# Side-chain substitutions in a minibinder for a Lactobacillus DUF6978 protein

Target, a DUF6978 family protein from Lactobacillus: MYNLDNLTDSEVKLLISESKHALKDLAFNITLGKFKLDKKLISNNNNIEYRFCAYRGSWAPKYSIHIRFEENNLHLVRLCINGLKHHNHDKTIVSGNHIHIYTTSSGSYEEYAYELSNFPFDKNKDLGAALDDFMCYTHIK

Starting minibinder: EELTLSIRIPRKGRSIFVTVILYVGGKPLVRILYNRRTKKATVRLFPIDPKTKVDKELAAKQLSTGLRIAKRN

All structures and changes in binding described here were predicted by a computational model, not measured.

1. The first mutant changed the binder's Ser6 to Asn, Thr65 to Ile and Asn73 to Gln. Ser6, in the first strand, hydrogen-bonded to target Asn29, the helical Thr65 lay against target Gly128, and the terminal Asn73 touched target Lys141. Predicted binding was about the same, and the starting design remained the incumbent. The model could not place this mutant reliably, so the tie was weak evidence that these substitutions were harmless.

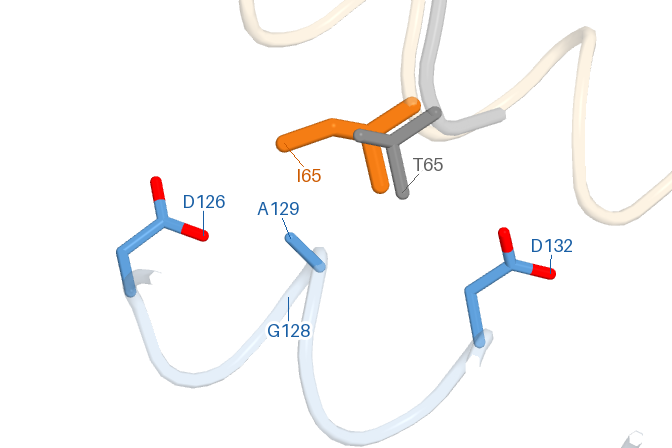
Thr65 to Ile near target Asp126, Gly128, Ala129 and Asp132, with the old side chain gray, the new one orange and target residues blue. Each close-up shows one of several predicted models, with close polar atoms joined by dashes; the text follows the consensus of the predictions, so the two can differ.

2. In the binder's helix, Gln62, which only grazed target Ile30, was changed to Tyr. This mutant was predicted to bind better and became the incumbent. Tyr62 hydrogen-bonded to the backbone of target Thr31 and Leu32. Its rigid ring probably helped it span the gap and hold a polar tip against that loop.

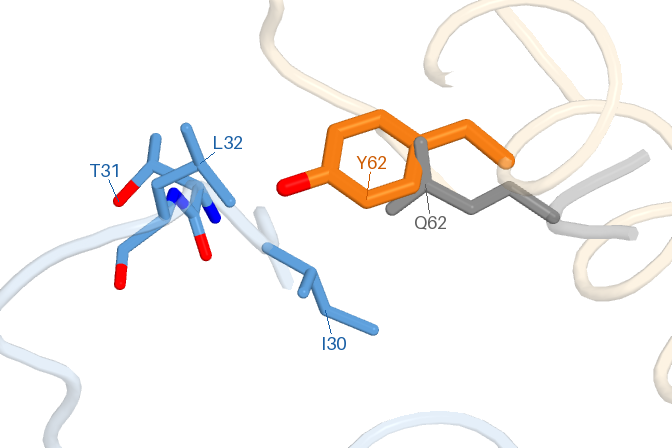
Gln62 to Tyr, with target Ile30, Thr31 and Leu32.

3. Next came Arg72 to Leu, near the binder's C-terminus. The arginine formed a salt bridge with Asp132 and leaned on Cys136, both in a target helix. The substitution was expected to hurt badly and was dropped. No dependable binding mode emerged. Leucine is shorter and uncharged, so losing the salt bridge was a likely cause.

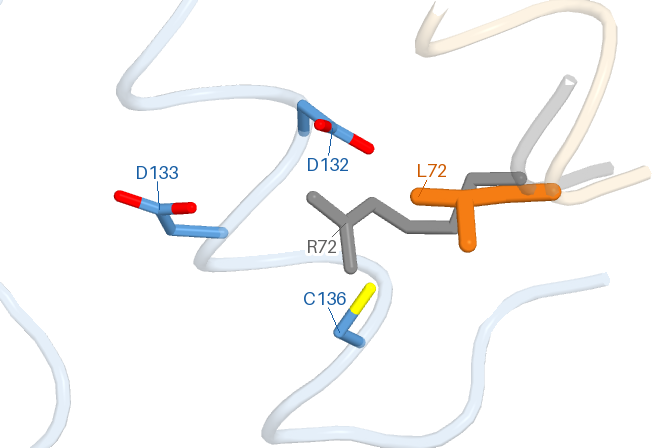
Arg72 to Leu, with target Asp132, Asp133 and Cys136.

4. At the binder's other end, Glu2, a loop residue resting against target Thr31, was changed to Arg. The model predicted better binding, making this the incumbent. Arg2 hydrogen-bonded to target Thr31 and the backbone of target Leu32. The backbone of binder Leu3 also gained a bond to Thr31, while binder Tyr62 lost its bond to that residue's backbone. Arginine's reach and hydrogen-bond donors may have fastened the N-terminus more closely in this design.

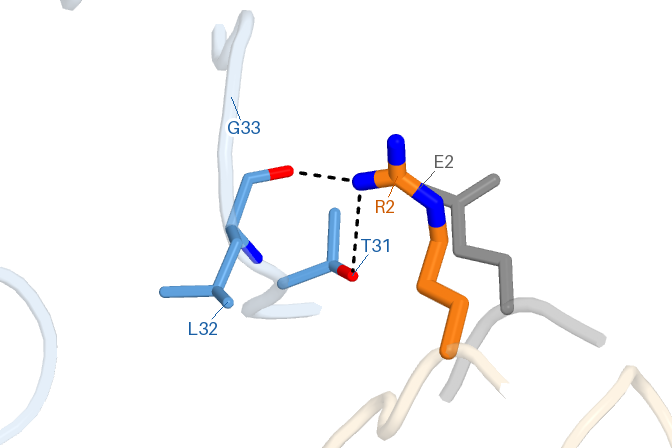
Glu2 to Arg, with target Thr31, Leu32 and Gly33.

5. The binder's Tyr62, which now lay against target Ile30, was changed to Arg. Predicted binding fell steeply, and the tyrosine stayed. The mutant's position on the target was uncertain. Since tyrosine had also outperformed glutamine, this spot seemed to favor an aromatic face beside the hydrophobic Ile30 over a flexible polar chain.

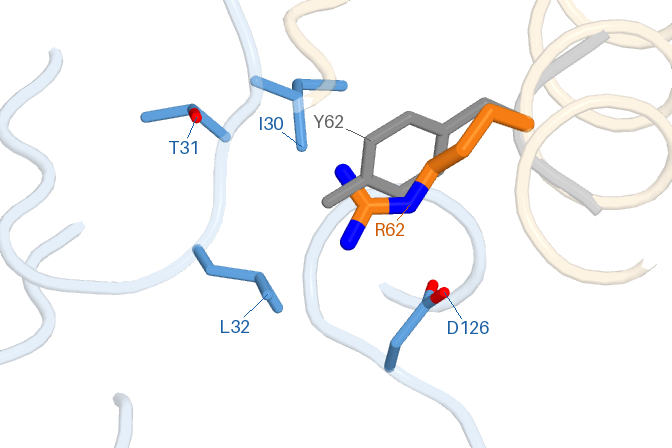
Tyr62 to Arg, overlaid on the earlier design's pose, with target Ile30, Thr31, Leu32 and Asp126.

6. Leu5 to Thr altered the binder's first strand, where the leucine paired backbone to backbone with target Ile30 and also nestled against it. The mutant was predicted to bind much worse and was discarded. The model found no convincing arrangement for the complex. Threonine can make the same backbone bonds, so the loss probably came from putting a smaller, polar side chain into a hydrophobic contact.

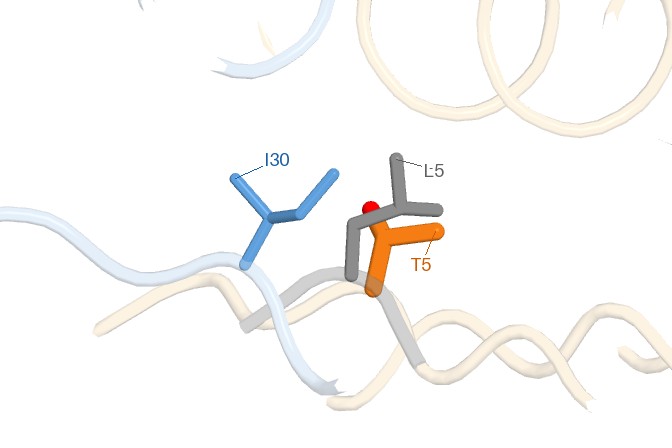
Leu5 to Thr, with target Ile30.

7. This mutant combined Thr4 to Val in the binder's first strand with Ile16 to Thr in its second. Thr4 touched target Asn29, while Ile16 had no lasting contact with the target. Together they were expected to help, and both passed into the new incumbent. Val4 still touched Asn29, and Thr16 stayed clear of the interface. The contacts did not explain the gain, and this comparison alone could not assign it to either substitution.

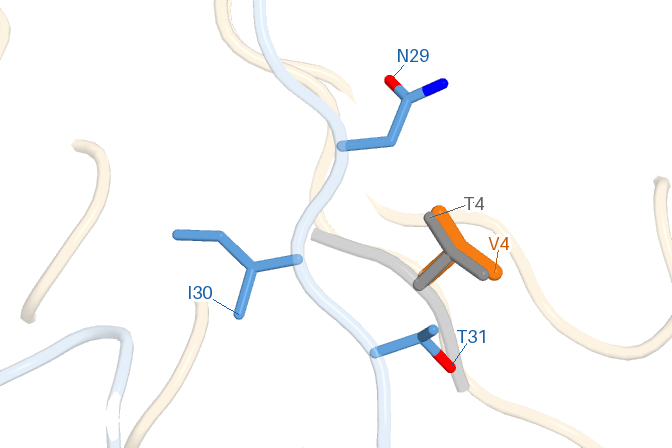
Thr4 to Val, with target Asn29, Ile30 and Thr31.

8. Farther along the binder's first strand, Pro10, which just brushed target Asp25, was changed to Ile. The prediction was far worse binding, so the incumbent stood. The mutant could not be docked with any certainty. Proline restricts the backbone, and removing it might have loosened the strand in this particular sequence, but its faint contact offered no explanation.

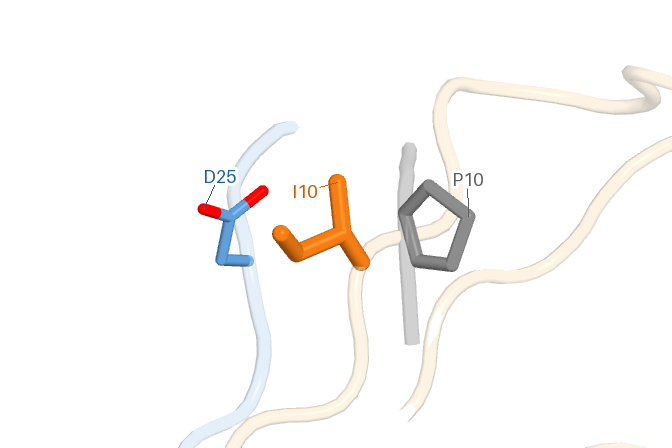
Pro10 to Ile, with target Asp25.

9. Thr42 to Ile fell in the binder's fourth strand, where the threonine made no consistent contact with the target. It was expected to make little difference and was not kept. Ile42 did not engage the target either, so its extra hydrophobic surface presumably had nothing there to bind.

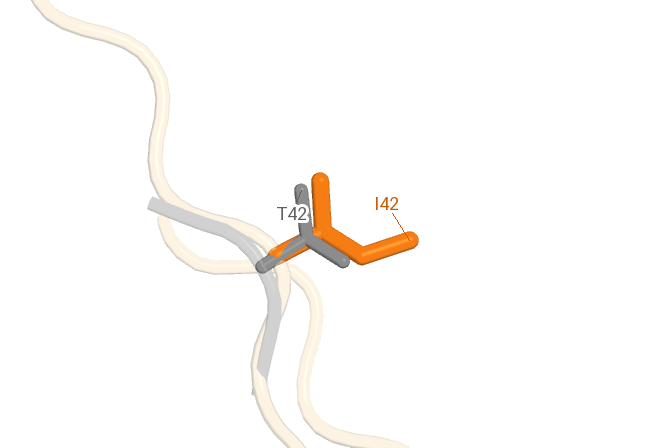
Thr42 to Ile, with no target residue near enough to be drawn.

10. The binder's Arg2 to Glu was then paired with Pro10 to Ile. Arg2 hydrogen-bonded to target Thr31, and Pro10 skimmed target Asp25. This mutant was predicted to bind far worse, and the incumbent was retained. Its modelled placement was unreliable. The result resembled that of Pro10 to Ile alone, so it revealed little about any added cost of giving up the arginine.

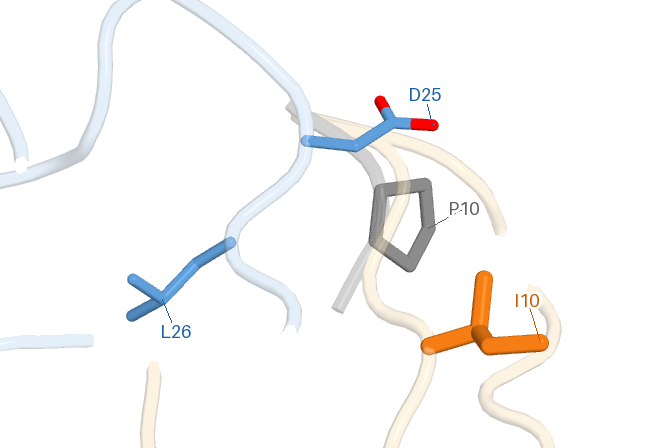
Pro10 to Ile, superimposed on the earlier design's pose, with target Asp25 and Leu26.

11. Ile7 to Val and Lys12 to Leu both lay in the binder's first strand. Ile7 shared backbone hydrogen bonds with target Phe28 and sat against it, whereas Lys12 had no regular partner on the target. Predicted binding hardly moved, and neither substitution was adopted. Val7 preserved both interactions with Phe28, and Leu12 lightly touched target His21. Valine, also hydrophobic and beta-branched, appeared to be an adequate stand-in for isoleucine.

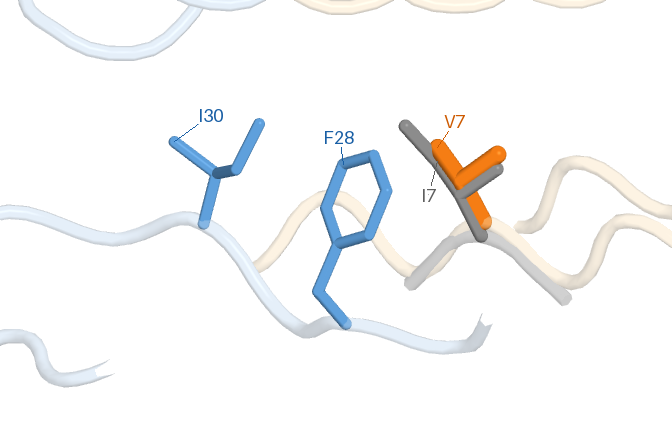
Ile7 to Val, with target Phe28 and Ile30.

12. The next mutant changed the binder's Leu5 to Ile, Ser6 to Val and Leu58 to Tyr. Leu5 paired with and lay against target Ile30, Ser6 hydrogen-bonded to target Asn29, and the helical Leu58 met target Leu32. The combination was expected to hurt severely and was set aside. No trustworthy complex was obtained. Valine lacks serine's hydroxyl, and the other substitutions reshaped hydrophobic contacts, so any of the three could have contributed.

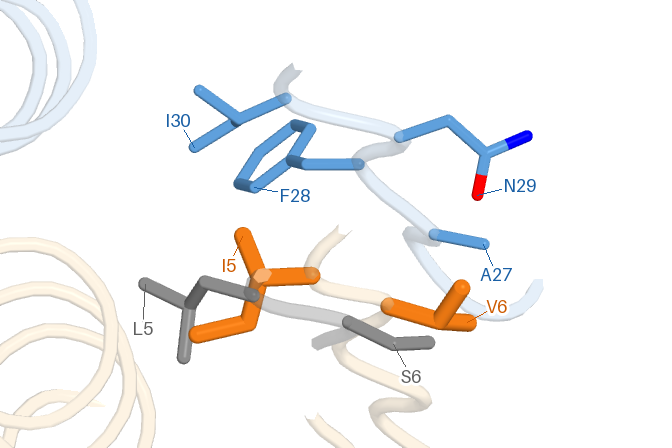
Leu5 to Ile and Ser6 to Val, with target Ala27, Phe28, Asn29 and Ile30.

13. In the binder's helix, Ile69 was changed to Lys. The isoleucine tucked against target Phe28, Asp132 and Met135, where a target strand met a helix. Binding was predicted to be much worse, and Ile69 stayed. The model did not settle on a bound structure. Although lysine might seem a good partner for Asp132, burying its charge beside Phe28 and Met135 probably cost more than any pairing could repay.

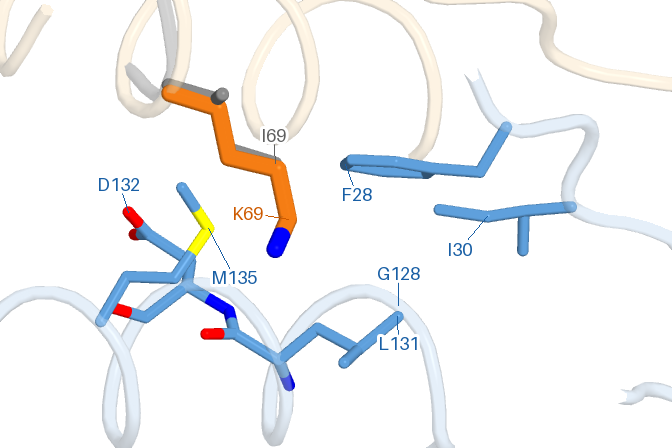
Ile69 to Lys, laid over the earlier design's pose, with target Phe28, Ile30, Gly128, Leu131, Asp132 and Met135.

14. The binder's Arg2 to His, Ser6 to Gln and Arg72 to Glu were tried together. Arg2 and Ser6 hydrogen-bonded to target Thr31 and Asn29, respectively, while Arg72 formed its salt bridge with target Asp132 and touched target Met135 and Cys136. The model predicted a large loss of binding, and the incumbent held. How the mutant would sit remained unclear. Repulsion between Glu72 and Asp132 would fit the earlier loss with leucine, though the other substitutions could have shared the blame.

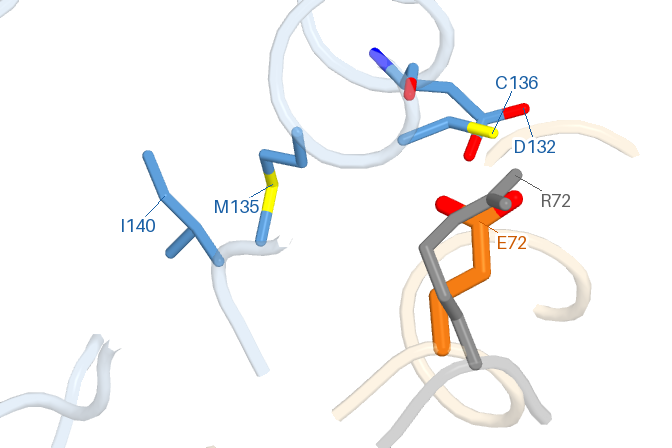
Arg72 to Glu, placed on the earlier design's pose, with target Asp132, Met135, Cys136 and Ile140.

15. Val4 to Thr restored the binder's original residue at a strand position touching target Asn29. This mutant was predicted to bind about as well as the incumbent, which kept its valine. Thr4 contacted both target Asn29 and Thr31. The two similarly shaped side chains seemed interchangeable, suggesting that the gain in mutant 7 owed more to Ile16 to Thr, perhaps through the binder's own fold.

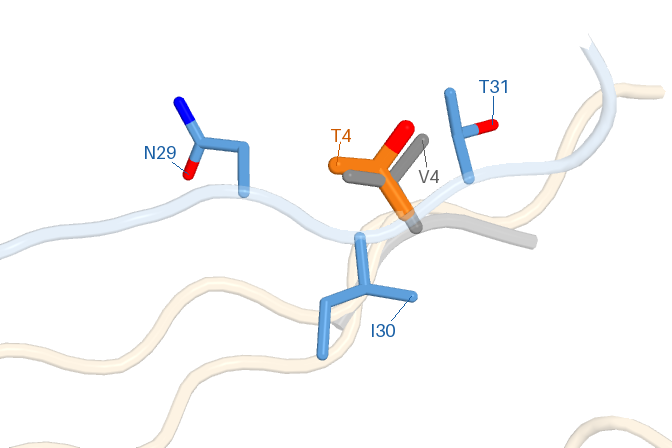
Val4 to Thr, with target Asn29, Ile30 and Thr31.

16. This mutant joined Leu58 to Tyr with Asn73 to Thr. The binder's Leu58 rested on target Leu32, and its Asn73 on target Lys141. The pair was expected to hurt and was not carried forward. Thr73 still met Lys141, but Tyr58 scarcely reached Leu32. Binder Val4 gained contact with target Thr31, while binder Arg2 and Leu3 lost their hydrogen bonds to it and binder Tyr62 lost contact with target Ile30. The losses clustered around the same target loop, hinting that the bulky tyrosine fitted poorly, although it was never tested alone.

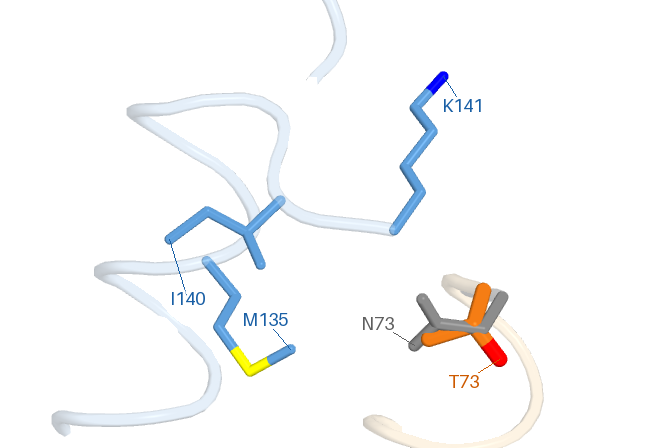
Asn73 to Thr, with target Met135, Ile140 and Lys141.

17. Here the binder's Arg2 to Glu and Pro10 to Ile were combined with Lys40 to Gly. Arg2 hydrogen-bonded to target Thr31, Pro10 grazed target Asp25, and Lys40, in the fourth strand, had no persistent target contact. The mutant was predicted to bind far better and became the incumbent. Glu2 only brushed Thr31 and Gly40 stayed off the target, but Ile10 settled against Asp25. Along the binder's strand, Val4, Arg8 and Ile9 gained contact with target Thr31, Asp25 and Lys141, respectively. Binder Leu3 and Arg11 lost backbone hydrogen bonds to Thr31 and Asp25, and Tyr62 no longer pressed against Thr31. Only Gly40 distinguished this mutant from mutant 10, so it made the difference in that background. Glycine's backbone freedom may have let the binder's fold accommodate Ile10, but the contacts did not reveal a mechanism.

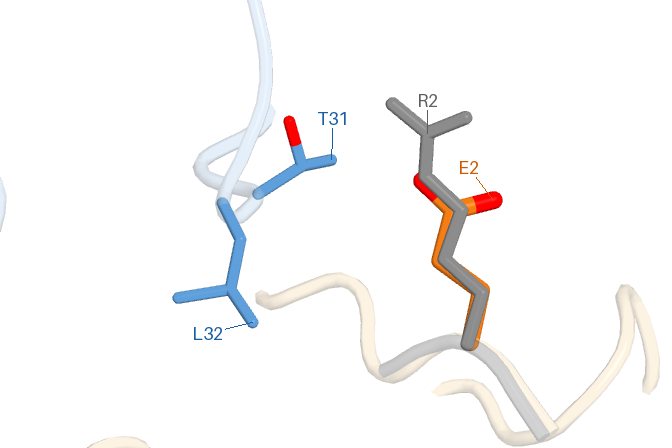
Arg2 to Glu, with target Thr31 and Leu32.

Mutant 17 was the best design overall, with a confidently modelled interface and far better predicted binding than the start. It carried Thr4 to Val, Pro10 to Ile, Ile16 to Thr, Lys40 to Gly and Gln62 to Tyr, with position 2 back at its original Glu.

Final minibinder: EELVLSIRIIRKGRSTFVTVILYVGGKPLVRILYNRRTKGATVRLFPIDPKTKVDKELAAKYLSTGLRIAKRN

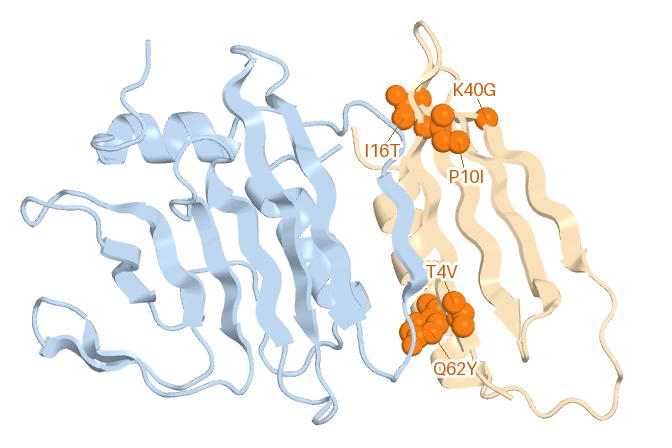
The final complex, with the target pale blue, the binder pale orange and side chains that differ from the start shown as orange spheres.

For this target, the predictions favor a binder strand whose Leu5, Ile7 and Ile9 pair their backbones with target Ile30, Phe28 and Leu26 and cover them with hydrophobic side chains. Between these, binder Ser6 offered a hydrogen bond to target Asn29 and Arg8 a salt bridge to target Asp25. Position 4 accepted Val or Thr, and position 7 appeared to tolerate Val.

Along the binder's helix and tail, the predictions favor Leu58 beside target Leu32, an aromatic Tyr62 against target Ile30 with a hydrogen bond to the neighboring loop, and a hydrophobic Ile69 by target Phe28. Target Asp132 drew salt bridges from binder Arg68 and Arg72.

They argue against a small polar residue at binder position 5, a long charged one at 62 or 69, and removal of the positive charge at 72. Tyr58 looked unfavorable too, on weaker evidence. Ile10 was favored only in the design that also had Glu2 and Gly40, so it should not be borrowed on its own.